A minibinder against a Dabb family protein from Vibrio

The starting design was a 94-residue minibinder that laid its fourth strand between strands of its target, a Dabb family protein from Vibrio, while its first helix rested on nearby side chains. All structures and binding outcomes described here were computed, and none came from an assay.

Target sequence: MKFKASAEPSEIEKLKGLFASMPDKVDGVLSVEWGENDSPEGKNQGYSHSVLMTFSDEKGRQNYLPHSEHEVLKKVFRPLLEDIVVFDYTI

Starting binder sequence: QPVEEVEAPNLAEGLRRAVQEAIAEARRRGVRRSTVRAQIVDPYTLRLQFDFDGEPRTLRLVLFAEAGLADRPVRASARLADDGTIEIPVRILN

Computed backbone of the complex, before any changes:
């Protein structure tokens, strides 16, 4: 995730906590991993943050997409974001 | 052991190929359990974090990044770090 310059650190921590809570709130979400850029400056054209979600199977991901808890999560992060890219995989 | 670098026309394809290669390499080495960690570095490096135990997994990777980055060609590779983490460095070209 690339956050707006105006996003407060406390808001980012709140978002991190909400992502971390998804396995407890949504059947089919197994885990959520939050990643941060190691670079001291982070000013290049890269990514500043990442979230990796693991699901039990494709049904679990399909359950998450329309889930009310996912909608709550989006309402929290949309005002904080400058931009977002999403990749879905099966491994 | 190094895994071959691939060039891909965009970020999504580069990540897909690198993730697939990382899992295949772990299986060839007989790795039964590993943590794959997602981490963004400069240049961009993706490190995925999940348990690897041979079972299929469905993932969603969310990157907070400028939209234009997704359309540029990339060079990607994967490697197994000394701590058992699978790292997937991805460099955005041009």

The fourth strand, from binder Arg57 to Ala65, formed backbone hydrogen bonds along target His49 to Phe55 on one side and target Val85 to Ile91 on the other. The helix covered target Tyr47, Phe87, Tyr89 and Ile91. Each candidate was built from, and compared with, the best design so far, called the working design.

The first candidate carried L63E in the fourth strand, and predicted affinity decreased. Leucine had lain against target Tyr47 and Ser50, whereas the glutamate variant could not be placed reliably. A charge in that sheltered spot was probably costly.

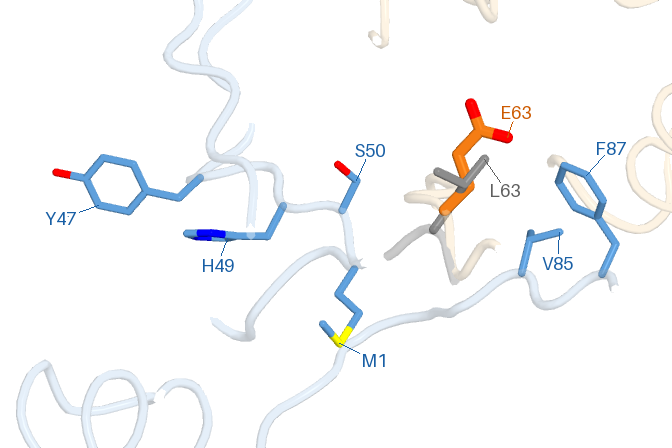
L63E beside target Tyr47, Ser50 and Val85, with the old side chain gray, the new one orange and target residues blue. The close-ups each come from a single predicted structure, whose polar contacts are dashed; some don't hold up in repeat predictions, and the text doesn't count them.

With T58I in the fourth strand and A70R in the following loop, predicted affinity increased. Isoleucine kept threonine's contacts with target Phe55, Asp57 and Glu58, but left target Arg61 and lost a hydrogen bond to the Glu58 backbone. Where alanine had touched target Val85, arginine formed a salt bridge with target Asp83. That charge pair may have helped, as may isoleucine's preference for strands, but neither swap was tested alone. Both entered the working design.

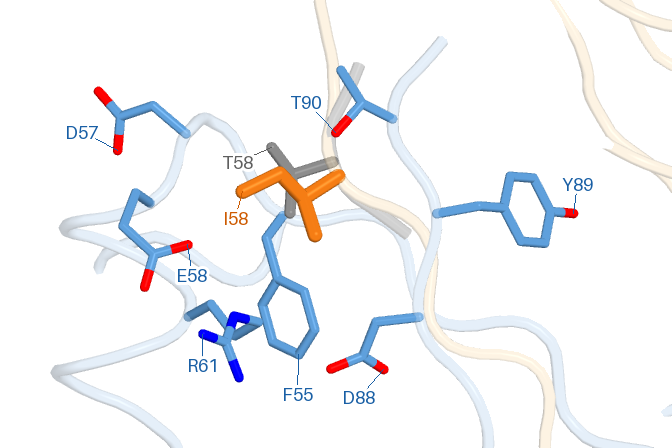
T58I with target Phe55, Asp57, Glu58 and Arg61.

Pairing F64Y in the strand with A67F in the loop decreased predicted affinity. Binder Phe64 had occupied a largely nonpolar pocket including target Phe19, Trp34, Val51 and Leu81, and the backbone of binder Ala67 had bonded to target Glu82. No dependable model of the new complex emerged. A buried hydroxyl or a crowded loop could each have been responsible.

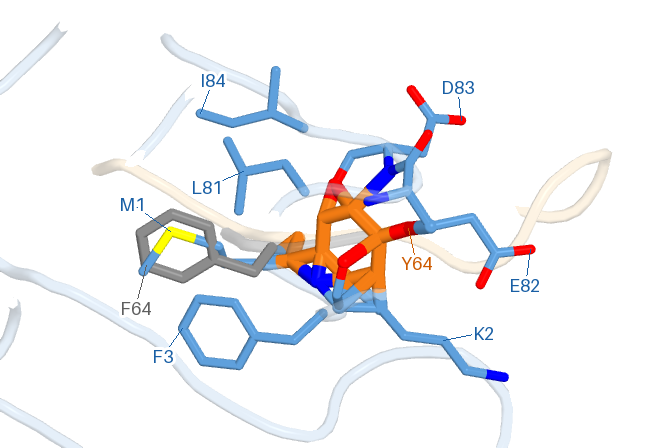
F64Y with target Phe3, Leu81 and Ile84.

The loop swap P43G left predicted affinity essentially unchanged. Proline had only grazed target Ser39, Lys43, Asn44 and Gln45, and glycine just reached target Asn37 and Ser39. Little packing seemed to be at stake, and proline stayed.

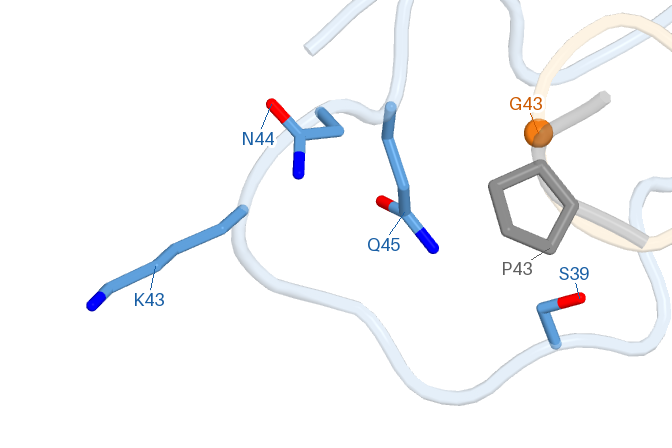
P43G near target Ser39, Lys43, Asn44 and Gln45.

After R16E in the first helix, predicted affinity held steady. Arginine had leaned on target Phe87, while glutamate met target Tyr89, and other helix contacts shifted around those rings. The position appeared to accept either charge, and the swap was not kept.

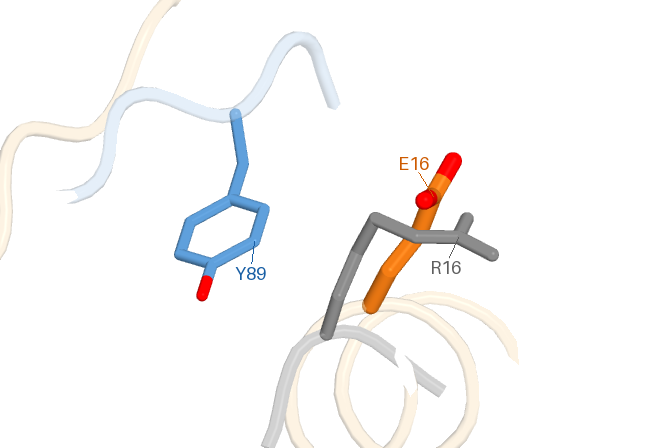
R16E near target Tyr89, with the old binder laid onto the new pose.

Predicted affinity decreased with R60S in the fourth strand. Arginine had stretched across target Phe55 and Val86 and formed a salt bridge with target Asp88, despite the nearby positive charge of target Arg61. Serine offered neither that reach nor that charge, which may explain why the candidate found no convincing binding arrangement.

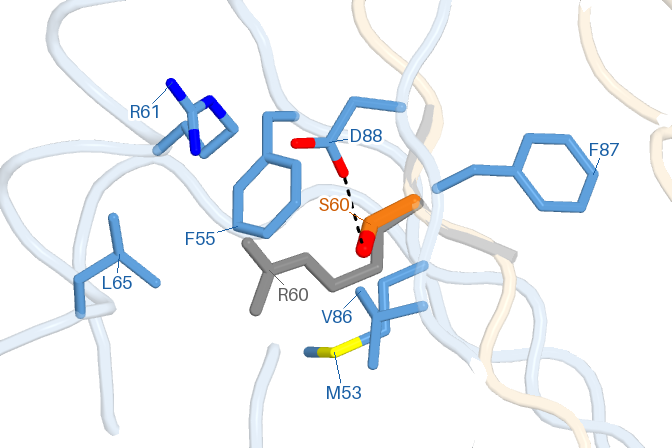
R60S with target Phe55, Val86 and Asp88.

V41A, in the second strand, made no appreciable difference to predicted affinity. Valine had merely brushed target Ser39, and alanine had no lasting contact, suggesting a peripheral position. Valine remained.

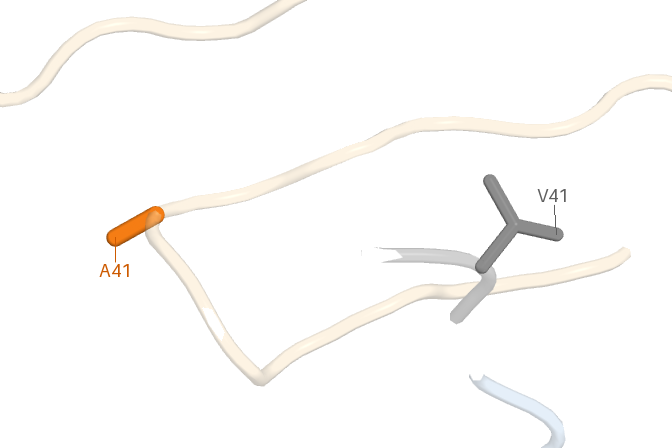
V41A with the old binder laid onto the new pose and no target residue close enough to draw.

The next candidate carried R60K, and its predicted affinity decreased. Lysine preserved the positive charge, yet the binder's placement became uncertain. Charge alone therefore seemed insufficient: arginine's broad, flat guanidinium group may have been better at engaging target Asp88 while the side chain lay against target Phe55 and Val86.

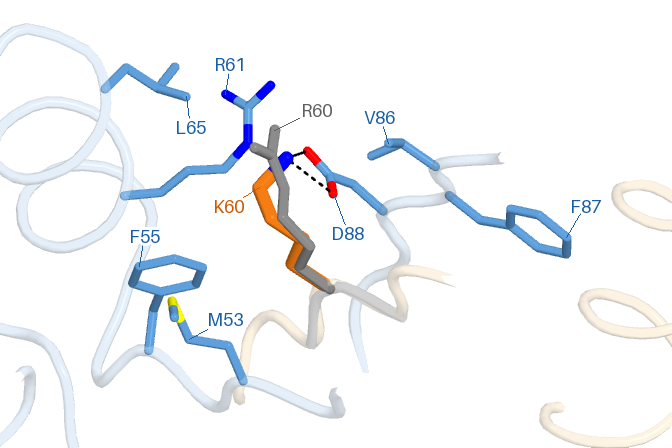
R60K with target Phe55, Val86 and Asp88.

Predicted affinity stayed about level with R91W in the sixth strand. Neither side chain made persistent contact with the target, so the large ring apparently had nothing to engage. The swap was set aside.

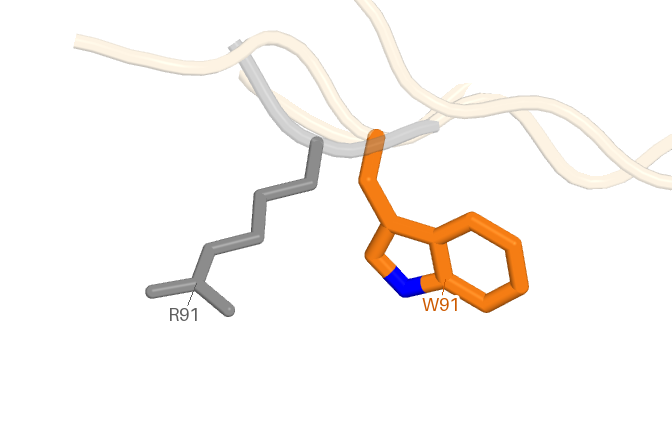
R91W with the old binder overlaid on the new pose and no target residue near enough to show.

The loop swap V36N increased predicted affinity greatly. Valine had made only glancing contact with target Glu33 and Leu52, and asparagine was similarly marginal near target Leu52, Thr54 and Ile91, so local contacts did not explain the gain. Elsewhere, binder Leu11 came against target Tyr47, and new backbone hydrogen bonds joined binder Pro43 to target Tyr47 and binder Leu63 to target Met1. Asparagine, which adopts turn conformations more readily than valine, may have let the binder settle differently. This candidate became the working design.

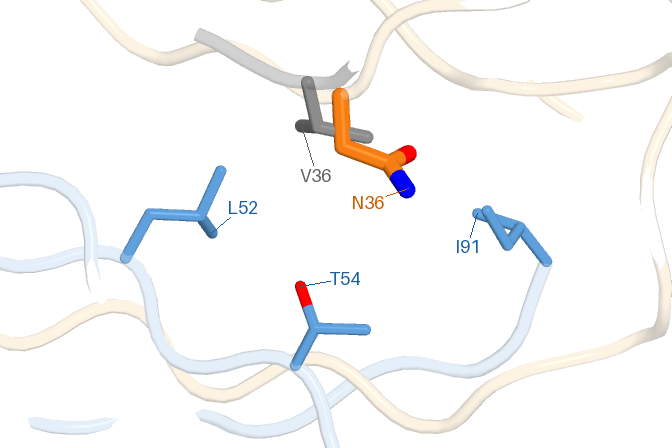
V36N near target Leu52, Thr54 and Ile91.

On this background, L63E decreased predicted affinity sharply. Glutamate retained leucine's contacts with target Tyr47 and Ser50 and its backbone bond to target Val85, and even added a hydrogen bond to Ser50. That bond probably could not repay the cost of stripping water from a carboxylate.

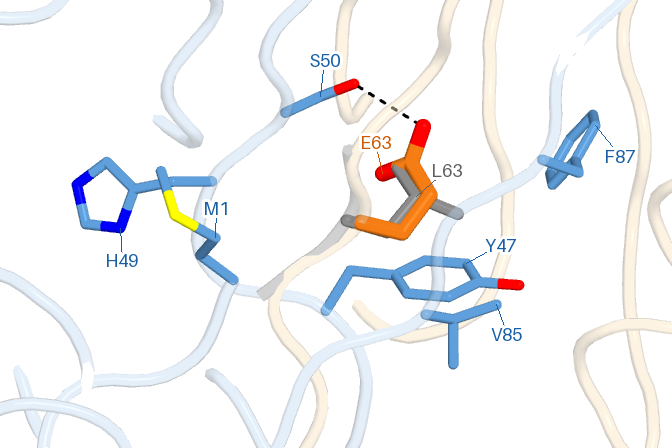
L63E with target Tyr47, Ser50 and Val85.

R60S was also repeated, and predicted affinity decreased. Serine kept the backbone bond to target Met53 and hydrogen-bonded to target Asp88, but the salt bridge disappeared, along with packing against target Met53, Phe55 and Val86. A short, neutral side chain appeared unable to replace that combination.

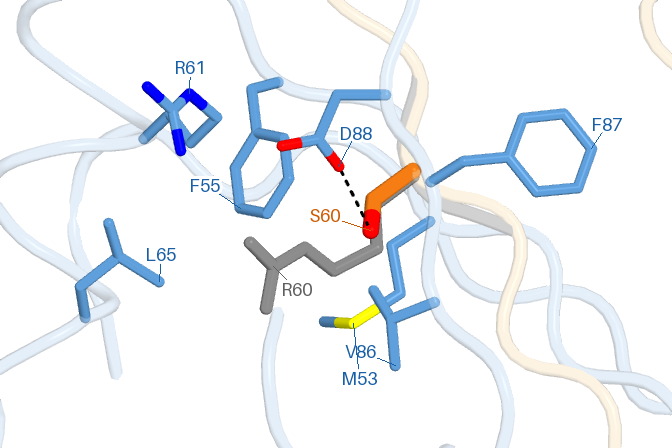
R60S with target Met53, Phe55, Val86 and Asp88.

When E66Y was made in the loop after the fourth strand, predicted affinity decreased. Tyrosine kept glutamate's contact with target Gln45 and also reached target Lys2, Ala5 and Asn44. However, the side-chain hydrogen bond to the backbone of target Gly46 was lost, as were backbone bonds from binder Leu63 and Phe64 to target Met1. Wider contact may not have offset those losses.

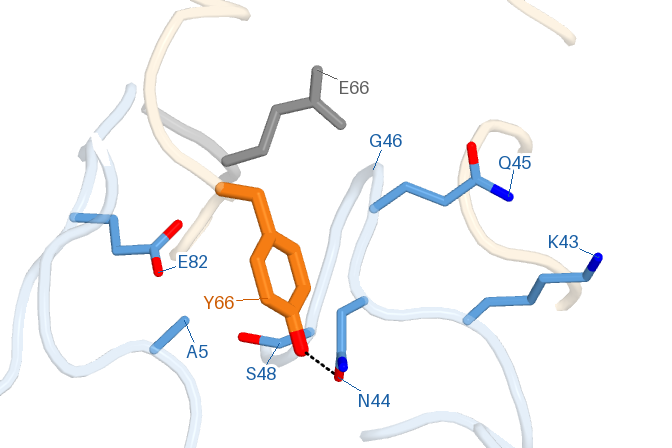
E66Y with target Ala5, Asn44, Gln45 and Gly46.

L61Q, midway along the fourth strand, increased predicted affinity. Glutamine preserved leucine's packing against target Leu52 and Phe87 and its backbone bond to Phe87, while adding a hydrogen bond to target Ser50. Unlike glutamate at binder position 63, it reached that hydroxyl without bringing a charge, a plausible reason for the different outcome. Binder Gln20 and Phe52 also gained contacts with target Tyr89 and Ile91, respectively. The swap joined the working design.

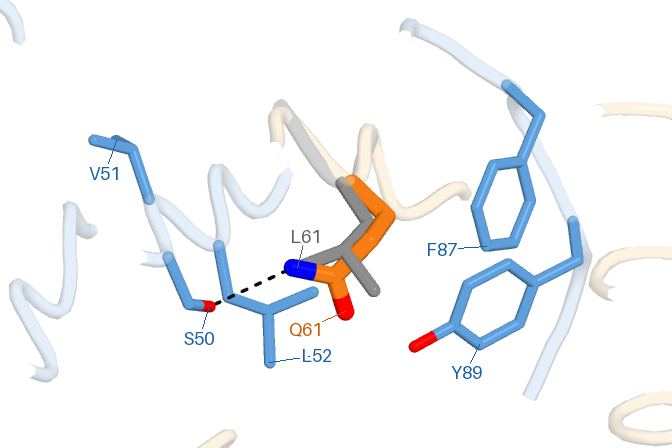
L61Q with target Ser50, Leu52 and Phe87.

At the end of that strand, A65M left predicted affinity much the same. Methionine kept alanine's backbone bond to target Asp83 and added packing against target Tyr47, Asp83 and Val85. Losses elsewhere, including the contact of binder Leu59 with target Leu52, may have cancelled any benefit. Alanine was retained.

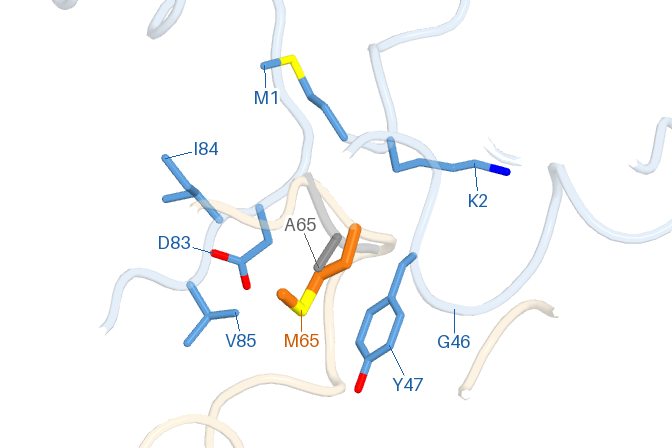
A65M with target Tyr47, Asp83 and Val85.

R16E, tried on the updated working design, produced no real change in predicted affinity. Glutamate rested on target Phe87 just as arginine had, suggesting that the contact depended little on charge. It was not carried forward.

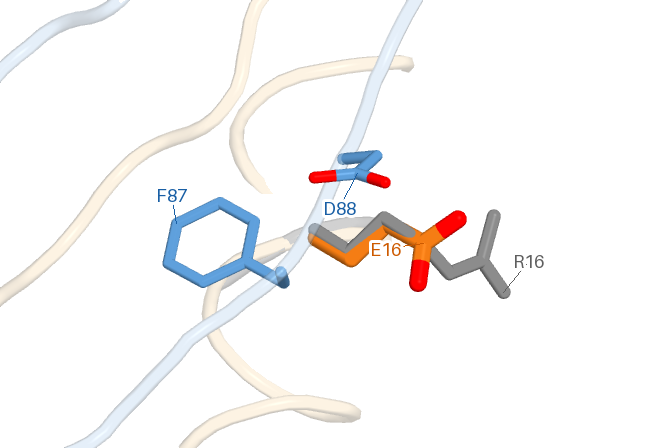
R16E near target Phe87 and Asp88.

A candidate combining R27Q in the first helix with F50V in a loop had about the same predicted affinity. Glutamine, like arginine, only skimmed target Ile91. Valine kept phenylalanine's contact with Ile91 but no longer reached target Tyr89, perhaps offset by a new hydrogen bond from binder Gln20 to the backbone of target Thr90. Neither swap was adopted.

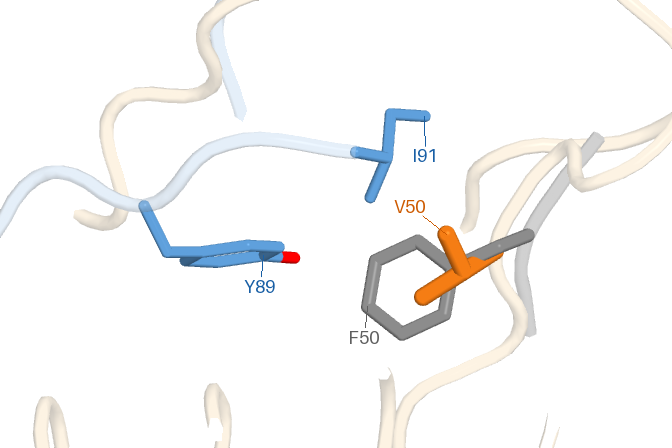
F50V with target Tyr89 and Ile91.

The best design overall carried V36N, T58I, L61Q and A70R. Its predicted affinity was far higher than that of the starting design, and its interface was modelled with confidence.

Final binder sequence: QPVEEVEAPNLAEGLRRAVQEAIAEARRRGVRRSTNRAQIVDPYTLRLQFDFDGEPRILRQVLFAEAGLRDRPVRASARLADDGTIEIPVRILN

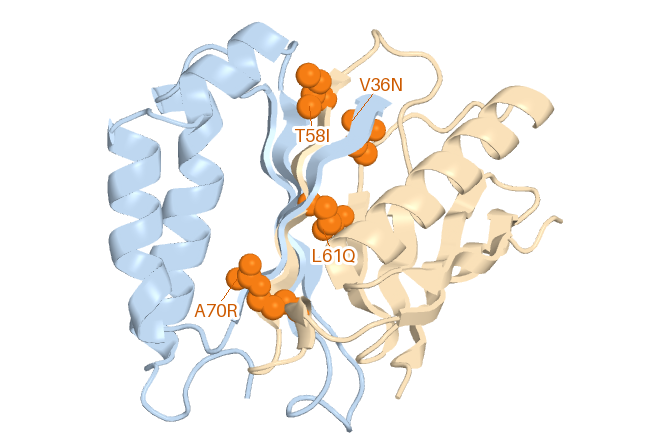
The final complex, with the target pale blue, the binder pale orange and side chains that differ from the start as orange spheres.

The predictions favored a binder strand paired with the target along both edges, with nonpolar helix residues covering target Tyr47, Phe87, Tyr89 and Ile91. Along that strand, they favored arginine at 60 for target Asp88, a neutral amide at 61 for target Ser50, and leucine at 63 against target Tyr47, with binder Leu59, Val62 and Phe64 supplying further nonpolar packing. In the binder's loops, they preferred asparagine at 36 and glutamate at 66, while Ile58 and Arg70 were supported only as a pair. They disfavored glutamate at binder position 63, serine or lysine at 60, tyrosine at 66, and F64Y together with A67F.